Student: A phenylalanine on a loop sits among histidines and leucines at this site on a thioesterase from Actinoalloteichus. What does such a surface want from a 69-residue minibinder?

Target sequence: MTSPESTPMDVPARFGHFGPAQIHFEDLDANGAVHDSRYLLLVERAVMDYWFERGWHYDPPLSRFDDVCLVVRHVAIGFHTPIIGVGPITVHFWIDQVATSSLTYGFHVLSADLSVLHAEGSRTQVRSDPSTHHPITLSVEMVAEAHRLRRPRGFALGG

Starting binder: SDIVTINVLGKRFTFDLSKSPLFSVVFEAELDGKTDSFVLTLRVKDGEPYATLINRDTKEFWELDVELQ

Predicted complex (target, then binder):
Amino acid sequence: MTSPESTPMDVPARFGHFGPAQIHFEDLDANGAVHDSRYLLLVERAVMDYWFERGWHYDPPLSRFDDVCLVVRHVAIGFHTPIIGVGPITVHFWIDQVATSSLTYGFHVLSADLSVLHAEGSRTQVRSDPSTHHPITLSVEMVAEAHRLRRPRGFALGG
Amino acid sequence: SDIVTINVLGKRFTFDLSKSPLFSVVFEAELDGKTDSFVLTLRVKDGEPYATLINRDTKEFWELDVELQ
Repeated sequence: MTSPESTPMDVPARFGHFGPAQIHFEDLDANGAVHDSRYLLLVERAVMDYWFERGWHYDPPLSRFDDVCLVVRHVAIGFHTPIIGVGPITVHFWIDQVATSSLTYGFHVLSADLSVLHAEGSRTQVRSDPSTHHPITLSVEMVAEAHRLRRPRGFALGG
Repeated sequence: SDIVTINVLGKRFTFDLSKSPLFSVVFEAELDGKTDSFVLTLRVKDGEPYATLINRDTKEFWELDVELQ
């Protein structure tokens, strides 16, 4: 039995977001597996759905957040068990870093019942000036909301 | 051979990473007086064993400390 003092079970523990997603026939390759390029869209859509529900909008007058121009700077994905066939899946994501002008997400692409890890990785978005493409400091509103997705620090499971 | 043993929630799991790049095990365990369903997933990430646990009923997750033997 492992008994380290750093157990996450003793800390308020639900963090990040579990967003549903749906695999459609057009996502599949000739072998009936989701094409690797489609995983990025599944993650992006789940993240966008989260922010839409909290008042983000691509049309600046409608948005709760001034941070409308967000561009992807970096993505890393590791693929594990392929997604086979159409149906529901789950995207689990959280924020690993809030920087001056960027947010870095960690994510899992999971089966709908959470029992299979299909893929995992990271995704970094940068707030940019749409005319100059230079980074802009994230708004206070976006930073505040992003902290709700932060991974808690300093805990582990005991046996 | 890369043997990893993980003890969590009163269960002991042994995996041989030389046999598969990824292991997932669904199991039931008690936590805070409730019996919930969990999934333990082990793989190599950035050259190191990396284990996560998800409570499938509450959607909580944890990184577990793991070392190669």

Tutor: That residue is the target's F15, and the binder's F61 starts out against it. Every structure and outcome here is computed, with no binding measured. Each candidate is compared with the reference, the best design so far, and all mutations are in the binder.

Student: What does R43Y do?

Tutor: Predicted binding is reduced. R43, on strand 4, lies against the target's H80 and L117 and forms a salt bridge with its E120. Tyrosine gives up that charge pair, which may matter in this starting design, but the candidate has no reliable pose from which to read new contacts. R43 stays.

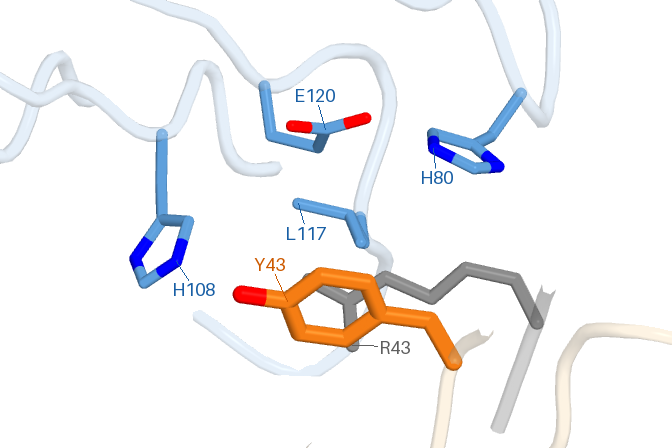
R43Y near the target's H80, H108, L117 and E120, with the old side chain gray, the new one orange and target residues blue. Throughout, dashed lines are the polar contacts of just the one model drawn; the text goes by what most predictions agree on, which may be fewer bonds.

Student: How about K45H with E60R?

Tutor: The pair reduces predicted binding and is dropped. K45 on strand 4 grazes the target's E120, while E60 on strand 6 rests against its R14. An arginine facing R14 could be repelled, but the new complex is uncertain and neither mutation is tested alone.

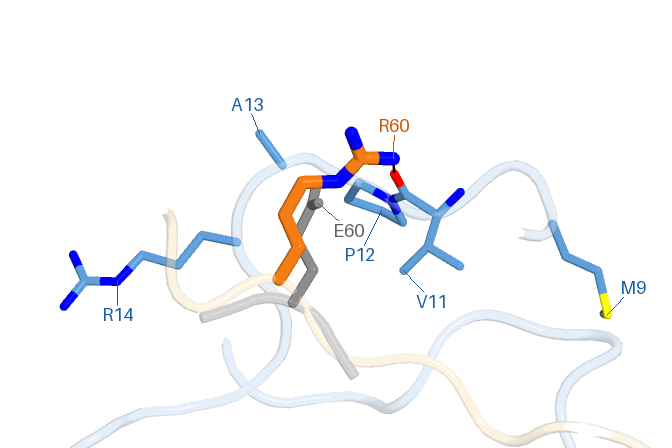
E60R beside the target's P12, A13 and R14.

Student: And W62A?

Tutor: It reduces predicted binding. W62 on strand 6 lays its broad ring against the target's M9 and L157. Alanine is probably too small to cover those hydrophobic side chains, although no dependable pose emerges to show it. The tryptophan is retained.

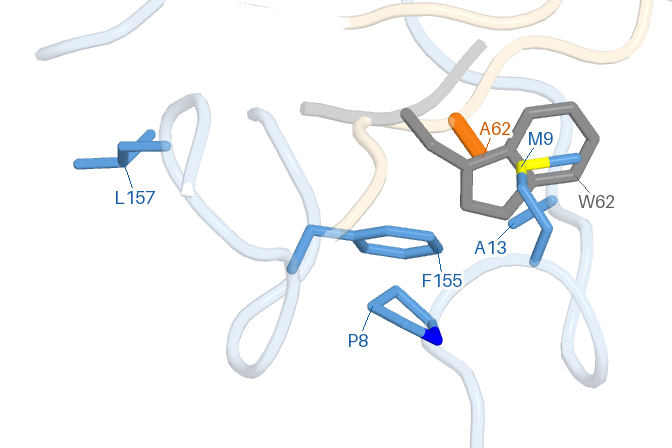
W62A with the target's M9, F155 and L157.

Student: What happens with F38Q?

Tutor: Predicted binding is essentially unchanged. Neither residue at this strand 4 position keeps a contact with the target. The binder shifts and its S24 gains a hydrogen bond to the backbone of the target's S115, without a clear benefit, so F38 remains.

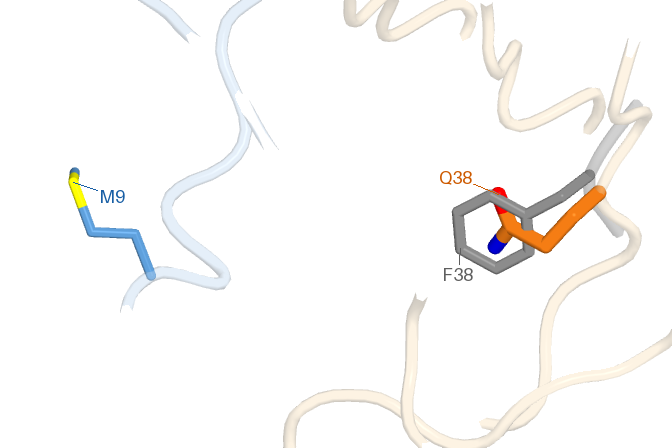
F38Q with the target's M9.

Student: What about Y50K?

Tutor: Predicted binding is reduced, and the starting design remains the reference. Y50 on strand 5 only brushes the target's E120 and R151, and the lysine version cannot be placed with confidence. Such light contacts do not explain the loss.

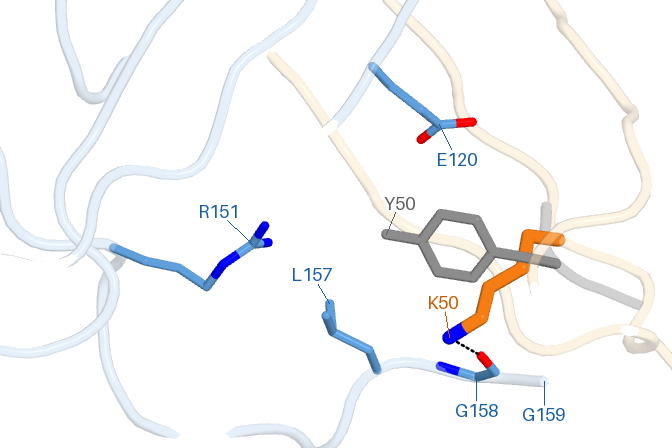
Y50K near the target's E120, R151 and L157.

Student: How does T52F fare?

Tutor: Predicted binding is greatly improved. T52 on strand 5 has no lasting contact, whereas F52 reaches the target's H108 and L117. A larger hydrophobic side chain plausibly fills space that threonine leaves empty. Nearby, the binder's R43 trades its packing against the target's L117 for packing against E120. This candidate becomes the reference.

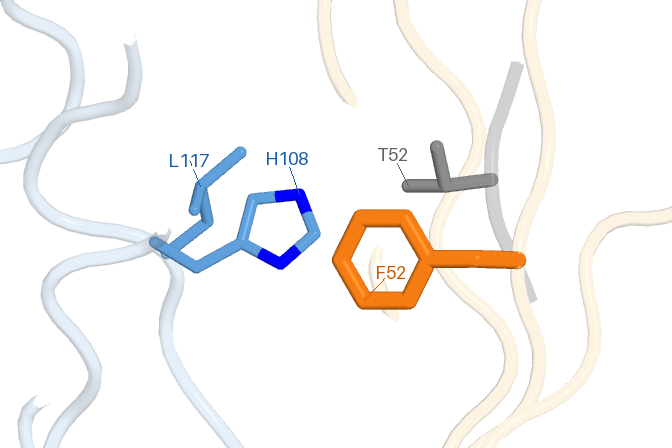
T52F beside the target's H108 and L117.

Student: What comes of E63L with Q69I?

Tutor: Together they sharply reduce predicted binding. E63 on strand 6 forms a salt bridge with the target's R151; L63 instead meets the target's F155 and L157 in a shifted pose. Position 69, at the binder's tail, has no persistent contact either way. The lost charge pair is the likelier cause, though it is not isolated. Neither mutation is kept.

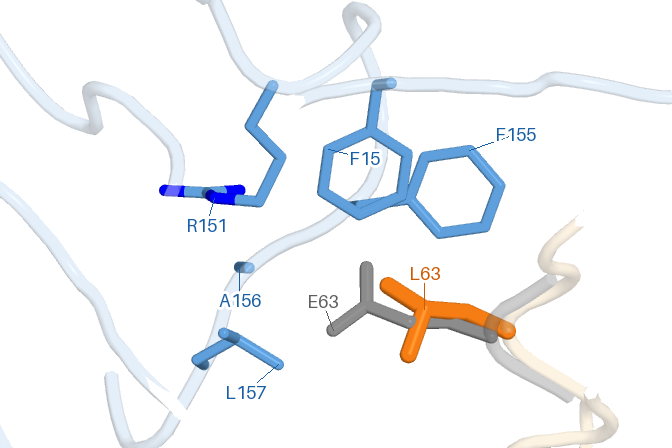
E63L with the target's F15, R151, F155 and L157.

Student: And R56N with E67H?

Tutor: Predicted binding is greatly reduced, so both are discarded. From a binder loop, R56 holds the target's D113 through a salt bridge and a hydrogen bond to its backbone. E67, also in a loop, makes no regular contact. Short, neutral asparagine probably cannot replace the arginine, but with paired mutations and no trustworthy pose, that remains an inference.

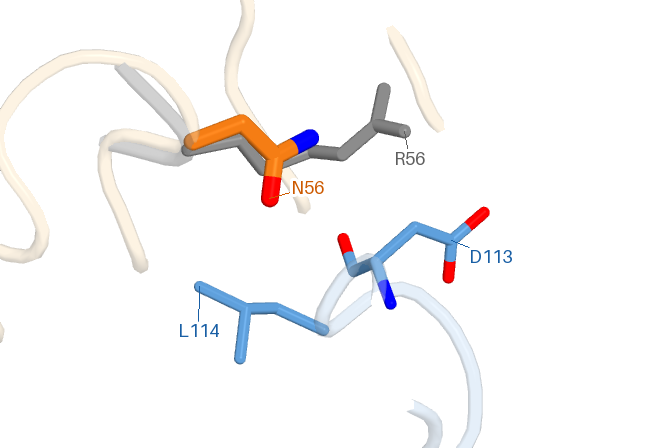
R56N, laid onto the earlier design's pose, beside the target's D113 and L114.

Student: What does E60P do?

Tutor: It brings a large reduction in predicted binding. In this reference E60 only skims the target's A13 and R14, so lost side-chain contact explains little. Proline lacks a backbone NH and restricts the chain, which could distort strand 6. The candidate's placement is unresolved, and E60 stays.

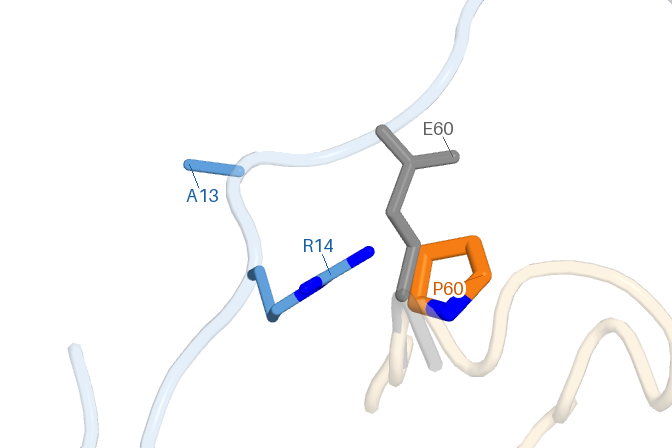
E60P near the target's A13 and R14.

Student: How about S24T?

Tutor: Predicted binding is reduced. On strand 3, serine and threonine alike make only glancing contact with the target's S115, but the binder's T41 loses its packing against the target's L117. The added methyl group may disturb the fit indirectly. The reference keeps serine.

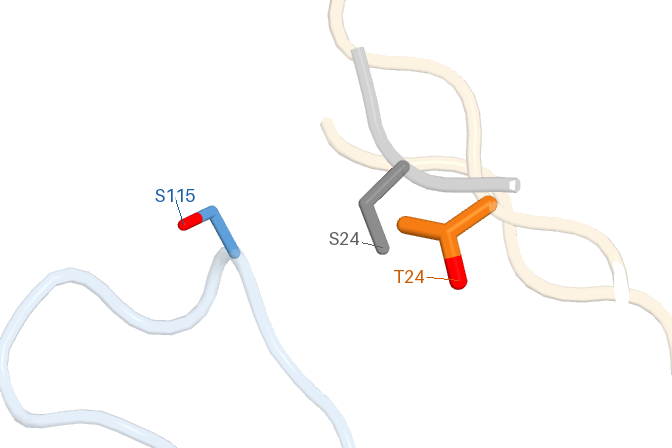
S24T beside the target's S115.

Student: What happens with R43Y and F61A together?

Tutor: Predicted binding improves greatly, making this the new reference. R43 leans on the target's E120 and pairs with its charge; Y43 spreads across H80, L117 and E120. On strand 6, F61 touches the target's F15, H92 and H108, with a backbone-to-backbone hydrogen bond to A13. With A61 the pose shifts: that bond moves to the target's F15, and the alanine nestles against F15 and F18.

Elsewhere, the binder's K45 gains a salt bridge to the target's E120, and its W62 and E63 gain packing against the target's R14 and R151, respectively. R43Y alone reduces predicted binding in the starting design, so context appears to matter. Perhaps F52, A61 or both allow a fit in which tyrosine packs while K45 takes over the charge pair.

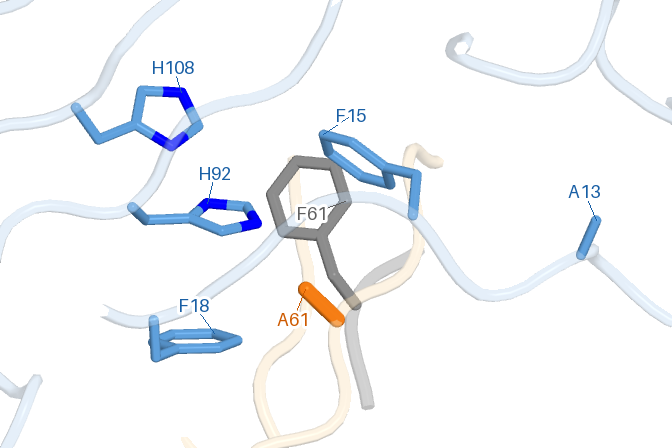
F61A among the target's A13, F15, F18, H92 and H108.

Student: What about E63D?

Tutor: It leaves predicted binding about the same. Like glutamate, aspartate sits against the target's F15 and R151 and makes the salt bridge with R151, suggesting that charge matters more than length here. The binder's S24 gains a hydrogen bond to the target's S115 backbone, and its R56 meets the target's L114, but E63D is not adopted.

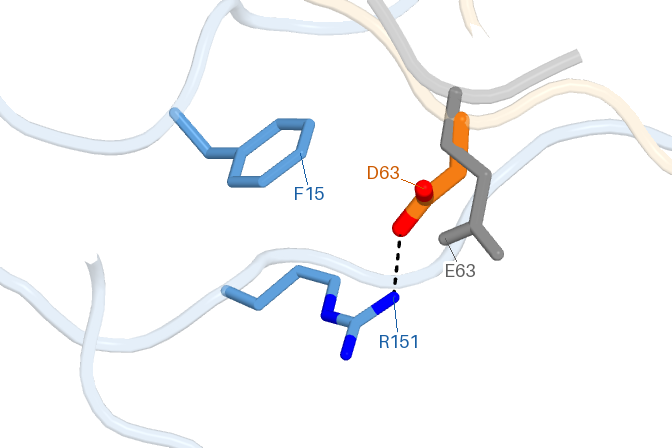
E63D with the target's F15 and R151.

Student: And T5I?

Tutor: There is no clear change in predicted binding, and T5 stays. Neither side chain on strand 1 engages the target steadily. The binder's V8, S24 and L31 pick up contacts with the target's P8, S115 and M9, respectively, so added contacts need not mean a better design.

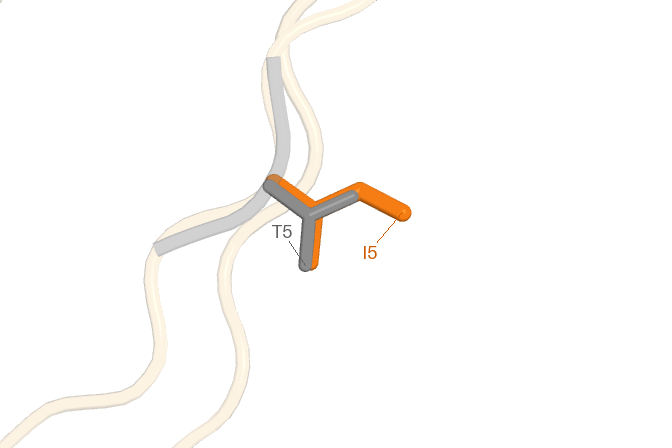
T5I, with no target residue close enough to be drawn.

Student: How does Y43R fare?

Tutor: Predicted binding is reduced. Arginine restores its salt bridge with the target's E120 but lacks tyrosine's contacts with H80 and L117. The binder's K45 loses its own bridge to E120, and its L22 and E63 lose packing against the target's L117 and F15, respectively. This reversal isolates position 43: tyrosine contributes when F52 and A61 are present, and it is kept.

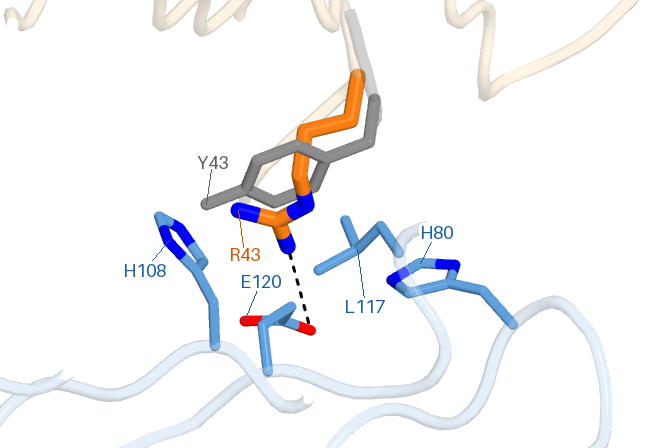
Y43R near the target's H80, H108, L117 and E120.

Student: What does E60Y do?

Tutor: It reduces predicted binding. Tyrosine still touches the target's R14 but cannot form glutamate's salt bridge. The binder's A61 also loses its backbone bond to the target's F15 and its contact with F18, and the binder's W62 leaves R14. Although the binder's K59 now reaches the target's L114, strand 6 seems less well seated. E60 is retained.

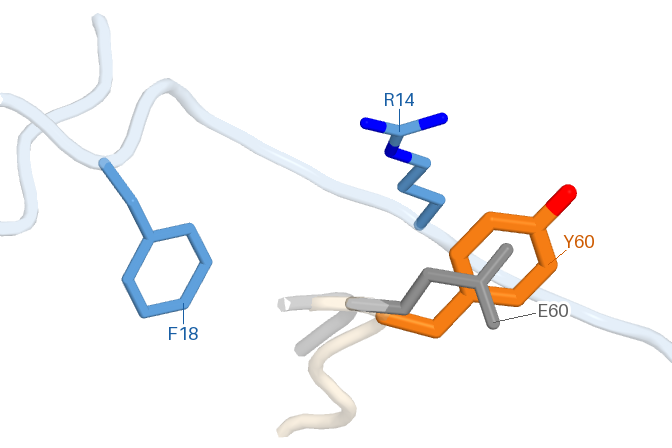
E60Y beside the target's R14 and F18.

Student: How about F52L?

Tutor: Predicted binding is effectively unchanged. F52 now lies against the target's H108 and L110, while leucine meets H108 and F15. The binder's Y43 gains a hydrogen bond to H108, and its E63 loses packing against the target's R151. Hydrophobic bulk seems sufficient at position 52, aromatic or not. The reference keeps F52.

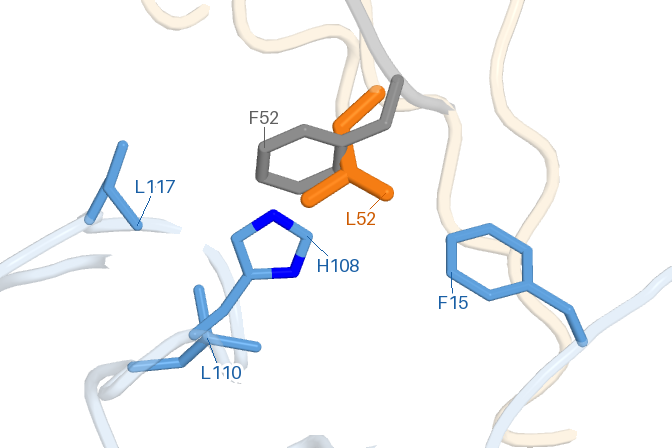
F52L among the target's F15, H108, L110 and L117.

Student: What comes of A61R?

Tutor: Predicted binding is strongly reduced. Arginine still touches the target's F15 and hydrogen-bonds to its H92, but alanine's backbone bond to F15 and contact with F18 disappear. The binder shifts, its N7 meeting the target's E5 and its W62 leaving the target's R14. F61 also lacks that bond to F15, so a large side chain may keep the backbones from pairing there. A61 stays.

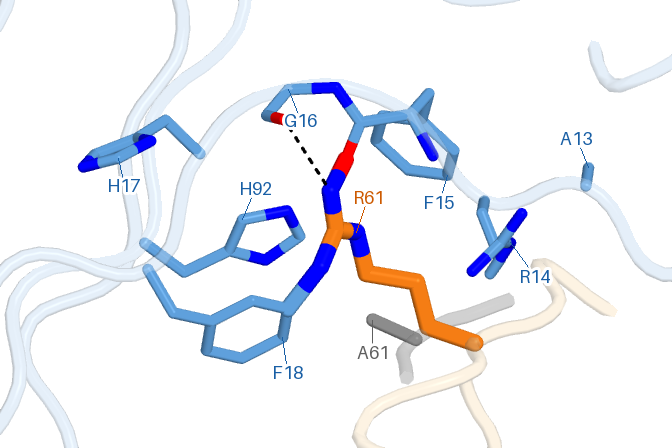
A61R with the target's R14, F15, F18 and H92.

Student: And N7E?

Tutor: Predicted binding holds about level. Neither asparagine nor glutamate has a stable target contact from this spot on strand 1. The binder's S24 bonds to the target's S115 backbone and its R56 touches the target's L114, with no evident advantage. The mutation is not carried forward.

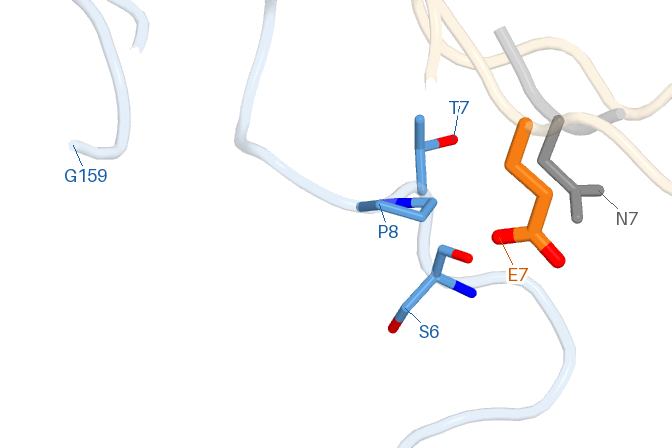
N7E with the target's S6, T7, P8 and G159.

Student: What happens with Y43N?

Tutor: A large reduction in predicted binding follows, so Y43 remains. Asparagine keeps contact with the target's E120 but loses H80 and L117, probably because it is too small to span them. The pose shifts: the binder's I6 meets the target's L157, and its W62 and L64 meet the target's F155. Meanwhile, the target's R14 loses its salt bridge with E60 and its packing with W62.

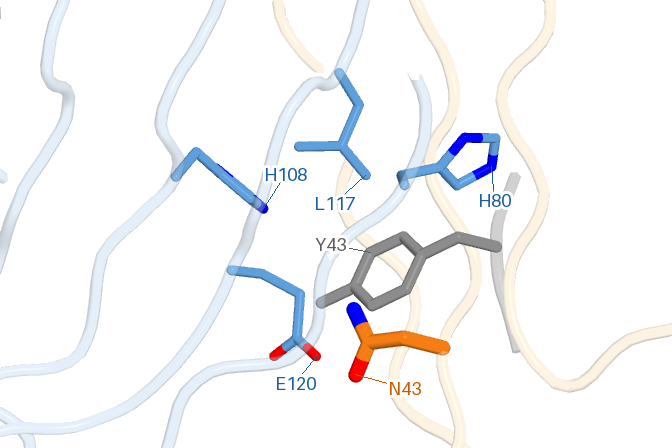
Y43N near the target's H80, H108, L117 and E120.

Student: Which design is best overall?

Tutor: The one carrying R43Y, T52F and F61A. Its predicted binding is greatly improved over the start, and its interface is modelled with confidence.

Final binder: SDIVTINVLGKRFTFDLSKSPLFSVVFEAELDGKTDSFVLTLYVKDGEPYAFLINRDTKEAWELDVELQ

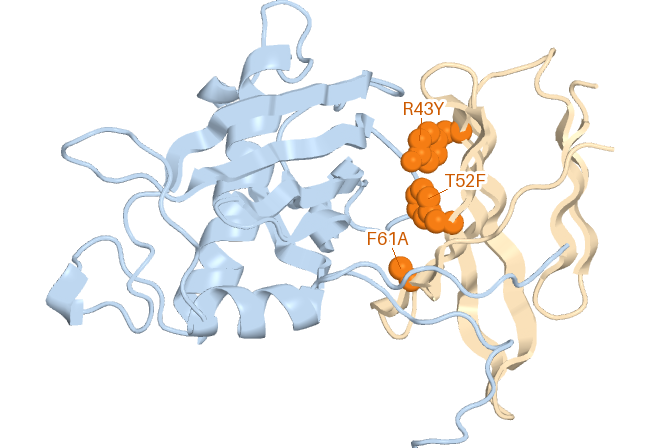
The whole final complex, with the target pale blue, the binder pale orange and the side chains changed by R43Y, T52F and F61A as orange spheres.

Student: So what does this target want from a binder?

Tutor: The predictions favor a sheet with close packing, supported by matched charges. Binder position 52 wants a sizeable hydrophobic residue, phenylalanine or leucine, against the target's H108. Alanine suits binder position 61, where the backbone pairs with the target's F15. With F52 and A61 in place, tyrosine at 43 covers the target's H80, L117 and E120. The binder's I54 rests on the target's F18 and L114, and its W62 on the target's P12 and R14.

The favored charge pairs join the binder's K45, R56, E60 and E63 to the target's E120, D113, R14 and R151, respectively, with aspartate also acceptable at 63. In the binder, the predictions argue against shrinking Y43 or W62, putting arginine at 61, placing proline or tyrosine at 60, and making S24T or Y50K. Removing the charge at 56 or 63 also looks unfavorable, though that evidence comes from paired mutations.